# Nanobody variants against Pneumocystis BolA

The target was the BolA protein from Pneumocystis.

Target sequence: MTARITAKKIEQALKERLDAVEAIIQDVSNGCGTSFRCKIVSERFANLNILARHRLVNNALKNEIDSLHAFSQEDYTPEEWNKLKENNVPK

Starting nanobody, numbered sequentially along the chain: DVQLVESGGGLVQAGGSLRLSCAASGFTIIDYLMYWGRQAPGKGREWVSGISSYTGNTAYASSVKGRFTISRDNAKNTLYLQMNNLKPEDTALYYCARVDSSIDLPYPYAYWGQGTQVTVSS

Predicted complex (target, then binder):
């Protein structure tokens, strides 16, 4: 019996299978577990273009994604993620 | 009430080692993505290393990989950076950060400590 896919399960899988240092997952199907949006931070994306990053994630989550209606992803390296944040000097 | 206090910096000869500490208060360190960064005089801020919440996955900038090790002691609520085989190019103000992020924010927000100076002489 396959349990419903949760944001927590996707986060855990990304951290285990892609060595993600951050995985922020939102169920956009009102808790039905059928559609997710995510932001993923991993060194494994280094030197990969956007399509290659999506393929890497889709392969790592193949069993989970096969049961979803929608899965959208933003894939960053830790360096890219750091550059996106506001760089406030300590006051 | 979130505080990050770095310590352990100093003057060291090239090839030497230092261990930096970042004592955190106002939050529990295991719950967050934590970073070390550095800023050399006249240069922009550079990300150095990170450690993920709970799982402890680590990541390193290419310039320090194999020489630096990030770790944490959850009982002491403290983040560490072990720096080995130090080079003059590692001279910088080193700071730790707690990284806040959510799906709804366009980018992460970091809360930084004041930093601790590391100076590597040749």
């Amino acid at each position: 019996m396959t349990a419903r896919i949760t944001a927590k399960k996707i986060e855990q899988a990304l951290k285990e299978r892609l060595d993600a240092v951050e995985a922020i997952i939102q169920d956009v199907s009102n808790g039905c577990g059928t559609s997710f949006r995510c932001k993923i931070v991993s060194e494994r994306f280094a030197n990969l273009n956007i399509l290659a990053r999506h393929r890497l994630v889709n392969n790592a989550l193949k069993n989970e994604i096969d049961s979803l209606h929608a899965f959208s992803q933003e894939d960053y390296t830790p360096e890219e993620w750091n550059k996106l944040k506001e760089n406030n000097v300590p006051k | 009430d979130v505080q990050l206090v770095e310590s352990g910096g100093g003057l060291v000869q090239a090839g030497g080692s230092l261990r930096l500490s970042c004592a955190a208060s106002g939050f529990t360190i295991i719950d967050y993505l934590m970073y070390w960064g550095r800023q050399a005089p006249g240069k922009g801020r550079e990300w150095v290393s990170g450690i993920s919440s709970y799982t402890g996955n680590t990541a390193y900038a290419s310039s320090v990989k194999g020489r630096f090790t990030i770790s944490r002691d959850n009982a002491k609520n403290t983040l560490y950076l072990q720096m080995n085989n130090l080079k003059p190019e590692d001279t910088a103000l080193y700071y730790c950060a707690r990284v806040d992020s959510s799906i709804d924010l366009p980018y992460p927000y970091a809360y930084w400590g004041q930093g601790t100076q590391v100076t590597v002489s040749s």

All structures and outcomes here were computed, and none was tested by experiment.

## 1. S101A

In the binder's CDR3, S101 formed a hydrogen bond with target E22. When alanine was introduced, the prediction was tighter binding, and this variant became the working design.

A101 rested against target W81, while binder L33 lost its contact with target E22. A small nonpolar group beside the tryptophan was probably worth more than a hydrogen bond that had to compete with water.

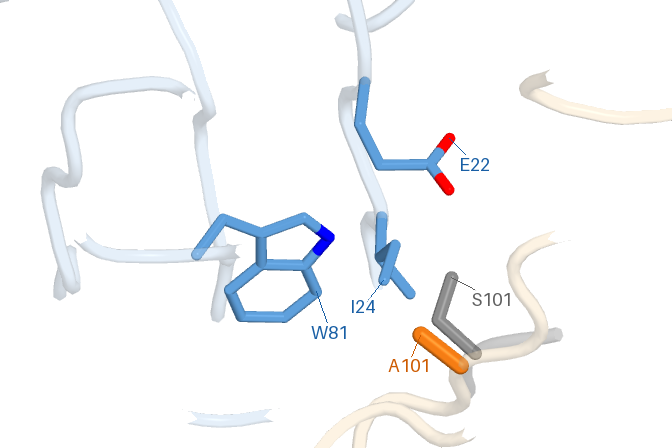
S101A beside target E22, I24 and W81, with the old side chain in gray, the new one in orange and target residues in blue. Throughout, dashed lines are the polar contacts of just the one model drawn; the text goes by what most predictions agree on, which may be fewer bonds.

## 2. L105F

CDR3 residue L105 used its backbone to hydrogen-bond with target K39. The predicted effect of L105F on affinity was detrimental, so leucine stayed.

F105 kept that bond, but binder I103 lost its own backbone bond to K39, and binder V99 left target K85. The bulkier ring may have nudged the loop out of position.

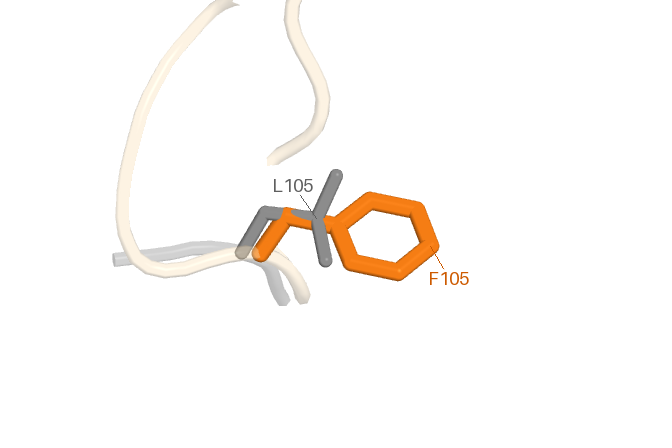
L105F, with no target residue near enough to be drawn.

## 3. T55E/V99E

T55 in CDR2 lay against target K15, and V99 in CDR3 against target K85. The computed verdict on T55E/V99E was greatly reduced binding, and neither edit was kept.

The binder could not be placed reliably on the target. Glutamates near lysines might seem favorable, but a charge that sheds water without forming a well-aligned salt bridge is costly. Either edit could have been responsible.

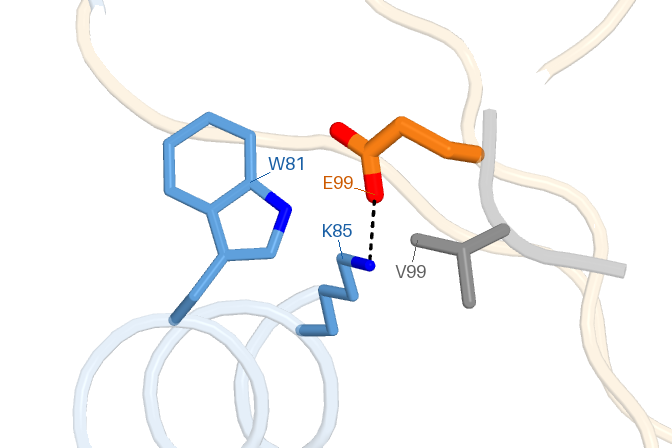
V99E with target W81 and K85.

## 4. I103T/A110F

Both edits fell in CDR3. I103 touched target I24, Q26, R37, C38 and K39, with backbone hydrogen bonds to R37 and K39, while A110 touched target K85. After I103T/A110F, the binder was predicted to bind tighter, and both edits entered the working design.

T103 retained only I24 and Q26, and F110 lay against target N82. Target K85 gained contact with binder Y107 and lost it with binder Y35, V99 and P108. The new ring may have outweighed the packing lost at 103, though this variant alone could not separate the edits.

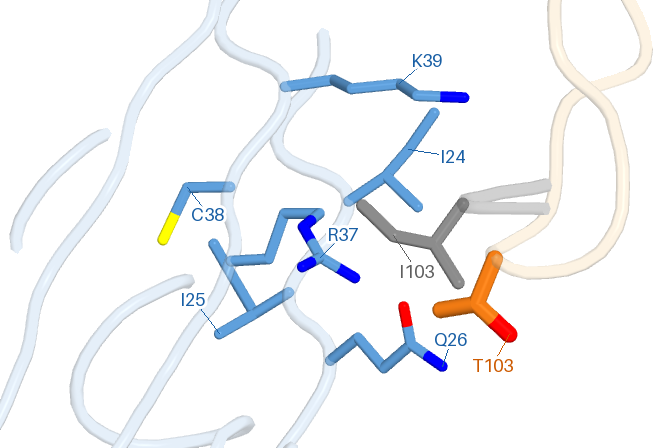
I103T with target I24, I25, Q26, R37, C38 and K39.

## 5. Y35F

Y35 in CDR1 hydrogen-bonded to the backbone of target P78 and pressed against P78 and N82. According to the model, Y35F likely diminished binding sharply, and tyrosine was retained.

No dependable arrangement of the complex emerged. Because the edit removed only the hydroxyl, the bond to the target backbone was probably an important anchor.

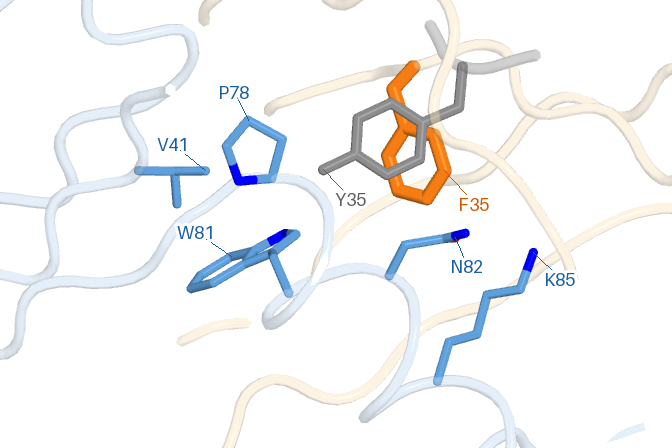
Y35F with target V41, P78, W81, N82 and K85.

## 6. L33A/Y107D

L33 in CDR1 contacted target V21, and Y107 in CDR3 lay along target L84 and K85. With L33A/Y107D introduced, the model gave much looser binding, and the pair was dropped.

The binder's position was too uncertain to assign contacts. Both edits removed nonpolar surface, and aspartate also brought a charge toward a target leucine. Either change, or both, might have undone the fit.

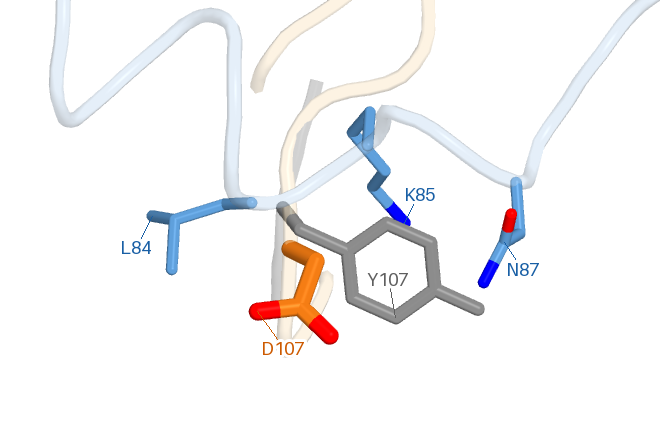
Y107D with target L84, K85 and N87.

## 7. L33K

This edit changed binder L33 alone, where it met V21 on a target strand. The expected effect of L33K on affinity was strongly detrimental, leaving the working design unchanged.

The model found no convincing way to seat this variant. Although target E22 was nearby, the position seemed to need nonpolar packing against valine more than a positive charge.

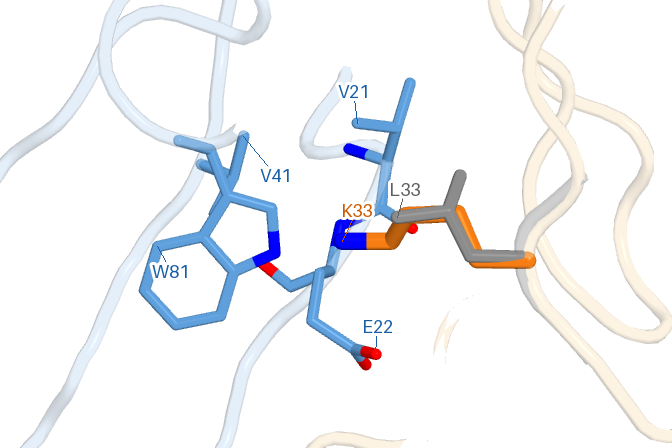
L33K laid onto the earlier design's pose, with target V21, E22, V41 and W81.

## 8. L33W

Binder L33, still in contact with target V21, was next replaced by tryptophan. The modelled verdict on L33W was much weaker binding, and it was not carried forward.

Again the complex was poorly defined. Hydrophobic character alone appeared insufficient, perhaps because the broad, rigid indole could not fit the space that leucine occupied.

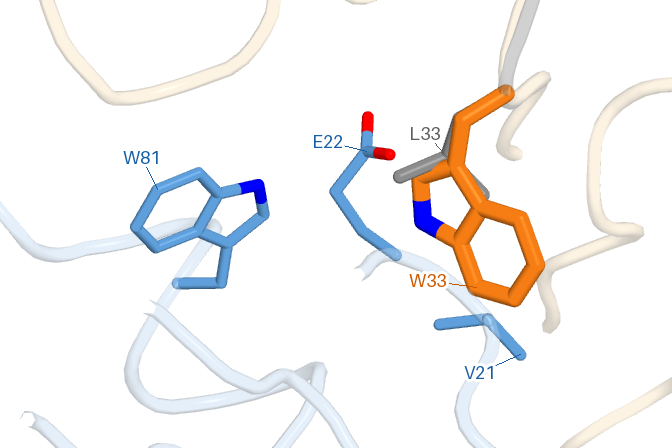
L33W laid onto the earlier design's pose, with target V21, E22 and W81.

## 9. P108G

P108 in CDR3 nestled against W81 and L84 on a target helix. After P108G, the binder was expected to bind far more loosely, so proline remained.

The binder shifted, and G108 only grazed target P90. Binder Y35 traded its bond to the target P78 backbone for bonds to N82 and K85. Binder L33 moved from target V21 to E22, and binder L105 lost its backbone bond to target K39. Glycine probably cost both packing surface and loop rigidity, which the new hydrogen bonds did not repay.

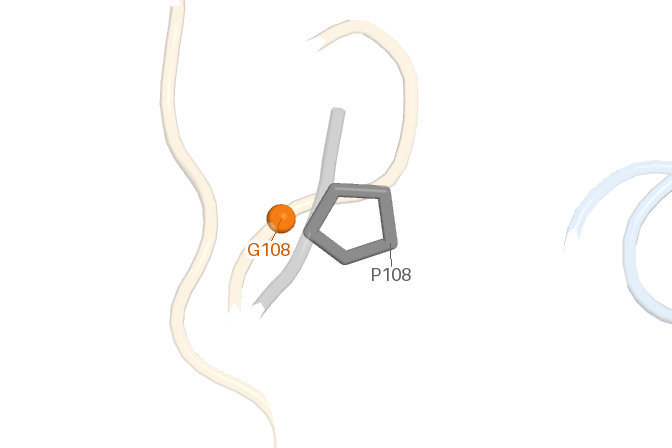
P108G with the old binder laid onto the new pose and no target residue close enough to draw.

## 10. F110Y

F110 in CDR3 sat against target N82, and this edit added a hydroxyl to its ring. By the model's account, F110Y likely weakened binding a great deal, and phenylalanine was kept.

Y110 contacted target K85 instead. Binder L33 gained contact with target E22 and binder S53 gained a backbone bond to target K15, but binder Y35 lost its bond to target P78. Accommodating the hydroxyl may have moved the ring and disturbed that anchor.

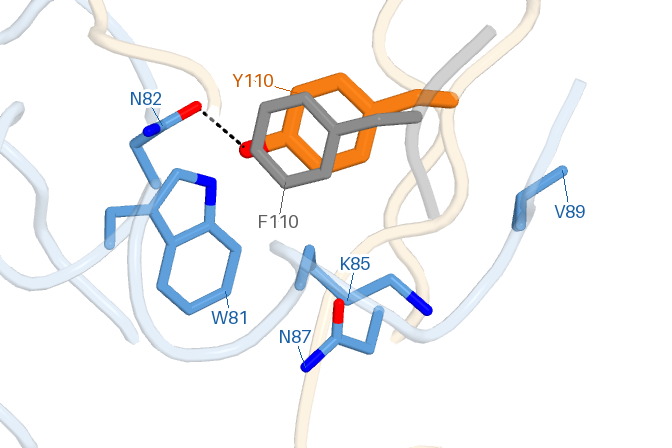
F110Y with target W81, N82, K85, N87 and V89.

## 11. L33D

Aspartate replaced binder L33 at its contact with target V21. Introducing L33D led to far looser predicted binding, and the edit was discarded.

In a shifted complex, D33 formed a salt bridge with target K15, but it also touched target E22 and sat near the negative charges of both E22 and E11. Binder Y35 lost its bond to target P78 and its contact with N82, bonding to W81 instead. Repulsion probably contributed, although the lysine and tryptophan results suggested a broader need for leucine's size and nonpolar surface.

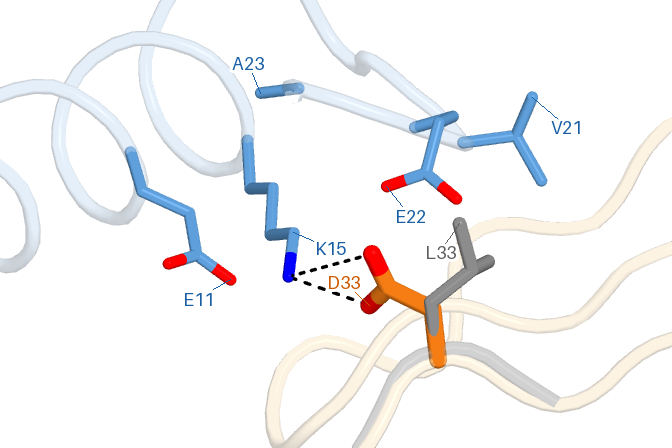
L33D with the old binder laid onto the new pose, showing target E11, K15, V21, E22 and A23.

## 12. A101F/Y109P

In the working design's CDR3, A101 touched target I24, while Y109 had no consistent target contact. The computed effect of A101F/Y109P on affinity was severely detrimental, and both edits were set aside.

The prediction offered no trustworthy contacts. Phenylalanine may have overfilled a small space, or proline may have distorted the loop backbone, and the two possibilities could not be told apart.

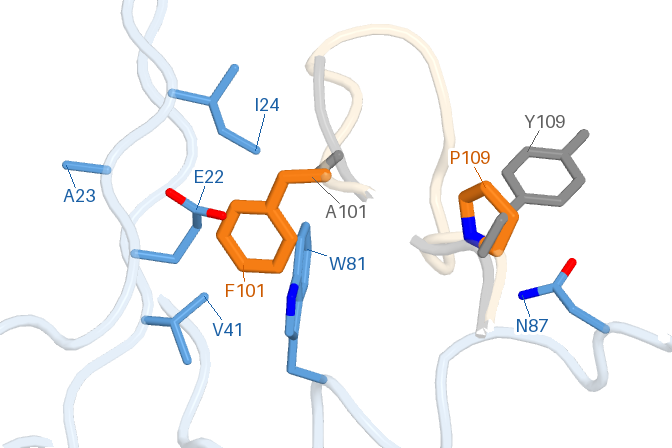
A101F/Y109P laid onto the earlier design's pose, with target E22, A23, I24, V41, W81 and N87.

## 13. S52M

S52 in CDR2 lay against target V21. The predicted verdict on S52M was a large reduction in binding, so serine stayed.

The variant had no well-defined position on the target. Methionine would ordinarily suit a valine neighbor, so a lack of room for the longer side chain seemed the likeliest cause.

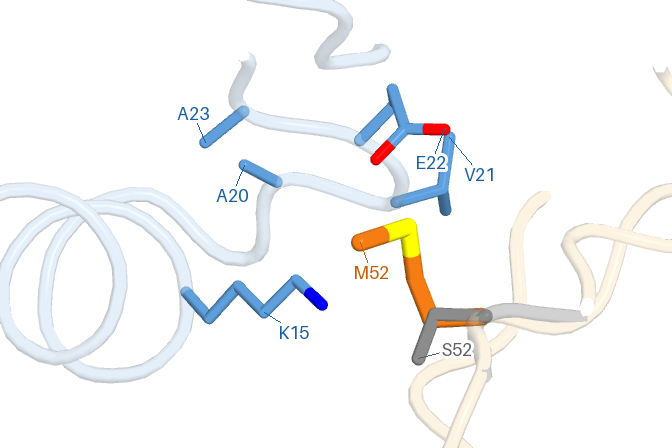
S52M laid onto the earlier design's pose, with target K15, A20, V21, E22 and A23.

## 14. P108A/Y111R

In CDR3, P108 contacted target W81 and L84, whereas Y111 made no lasting contact with the target. After P108A/Y111R, the binder was modelled as binding much more loosely, and the working design stood.

No reliable complex was obtained. The result agreed with the need for proline suggested by P108G, but arginine at 111 could also have unsettled the loop.

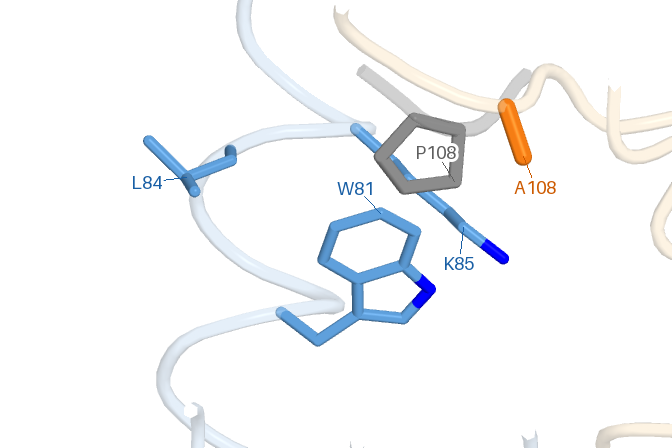
P108A with target W81, L84 and K85.

## 15. T103I

T103 in CDR3 touched target I24 and Q26, and this edit restored the starting isoleucine. The model indicated that T103I likely enhanced binding, and the variant became the working design.

I103 kept those contacts and regained target R37, C38 and K39, including the backbone bonds to R37 and K39. Its larger nonpolar side chain probably spanned the target strands and held the loop close enough to bond. This implied that A110F had supplied the gain in variant 4, despite a cost from I103T.

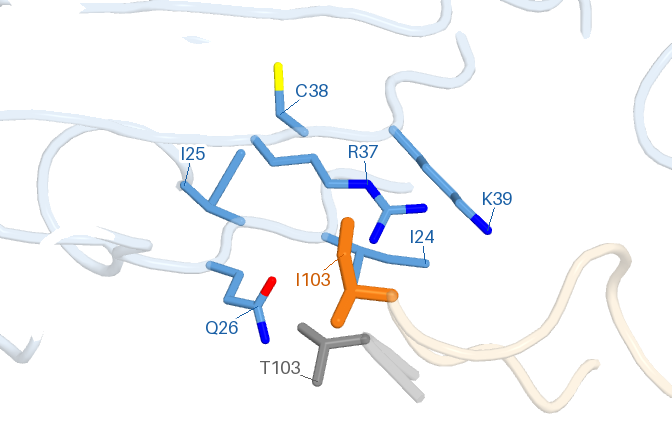
T103I with target I24, I25, Q26, R37, C38 and K39.

## 16. T55Y/S102E

T55 in CDR2 rested on target K15, and S102 in CDR3 only brushed target I24 and K39. When T55Y/S102E was introduced, predicted binding held about steady, and the edits were not adopted.

Y55 reached target E16 as well as K15, E102 remained at the margin, and binder Y107 lost contact with target V89. Both positions may have tolerated these residues, or their effects may have cancelled.

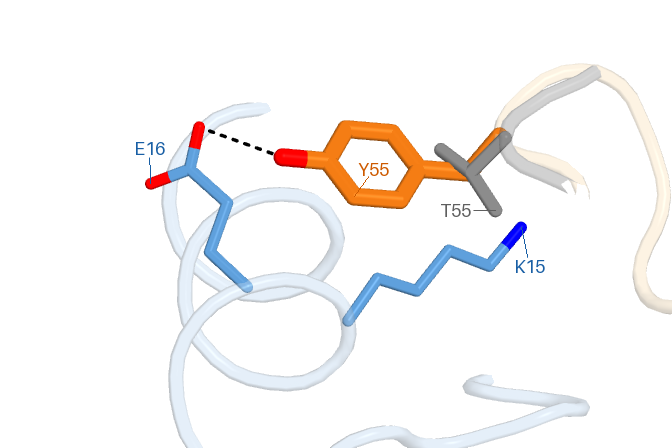
T55Y with target K15 and E16.

## The final design

The best design was variant 15, which differed from the start by S101A/A110F. It was predicted to bind far better than the starting nanobody, and its interface was modelled with confidence.

Final sequence: DVQLVESGGGLVQAGGSLRLSCAASGFTIIDYLMYWGRQAPGKGREWVSGISSYTGNTAYASSVKGRFTISRDNAKNTLYLQMNNLKPEDTALYYCARVDASIDLPYPYFYWGQGTQVTVSS

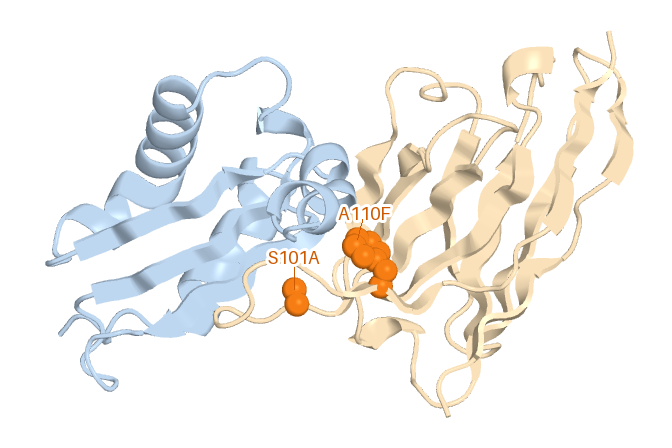
The whole final complex, with the target in pale blue, the binder in pale orange and the S101A/A110F side chains as orange spheres.

## What the predictions favored

On the target strands, the predictions favored nonpolar binder side chains of closely matched size: leucine at 33 against target V21, and isoleucine at 103 across target I24, Q26 and R37 to K39. Backbone hydrogen bonds from binder I103 and L105 accompanied this packing. Small residues suited two other binder positions, with serine at 52 beside target V21 and alanine at 101 near target W81.

Along the target helix, they favored tyrosine at binder position 35, with its hydroxyl bonded to the target P78 backbone, proline at 108 against target W81 and L84, and phenylalanine at 110 against target N82. Binder Y107 also covered this helix, though it was never edited alone. Other contacts went untested, including binder W47 on the helix, the hydrogen bonds of binder S53 and N57 around target K15, and the salt bridge from binder K65 to target E43.

The changes to avoid in the binder were charge or great bulk at 33, larger side chains at 52 and 105, threonine at 103, glycine at 108, loss of the hydroxyl at 35 and addition of one at 110. A nearby opposite charge on the target was not enough to make a charged edit favorable, and the predicted gains came with well-fitted nonpolar groups.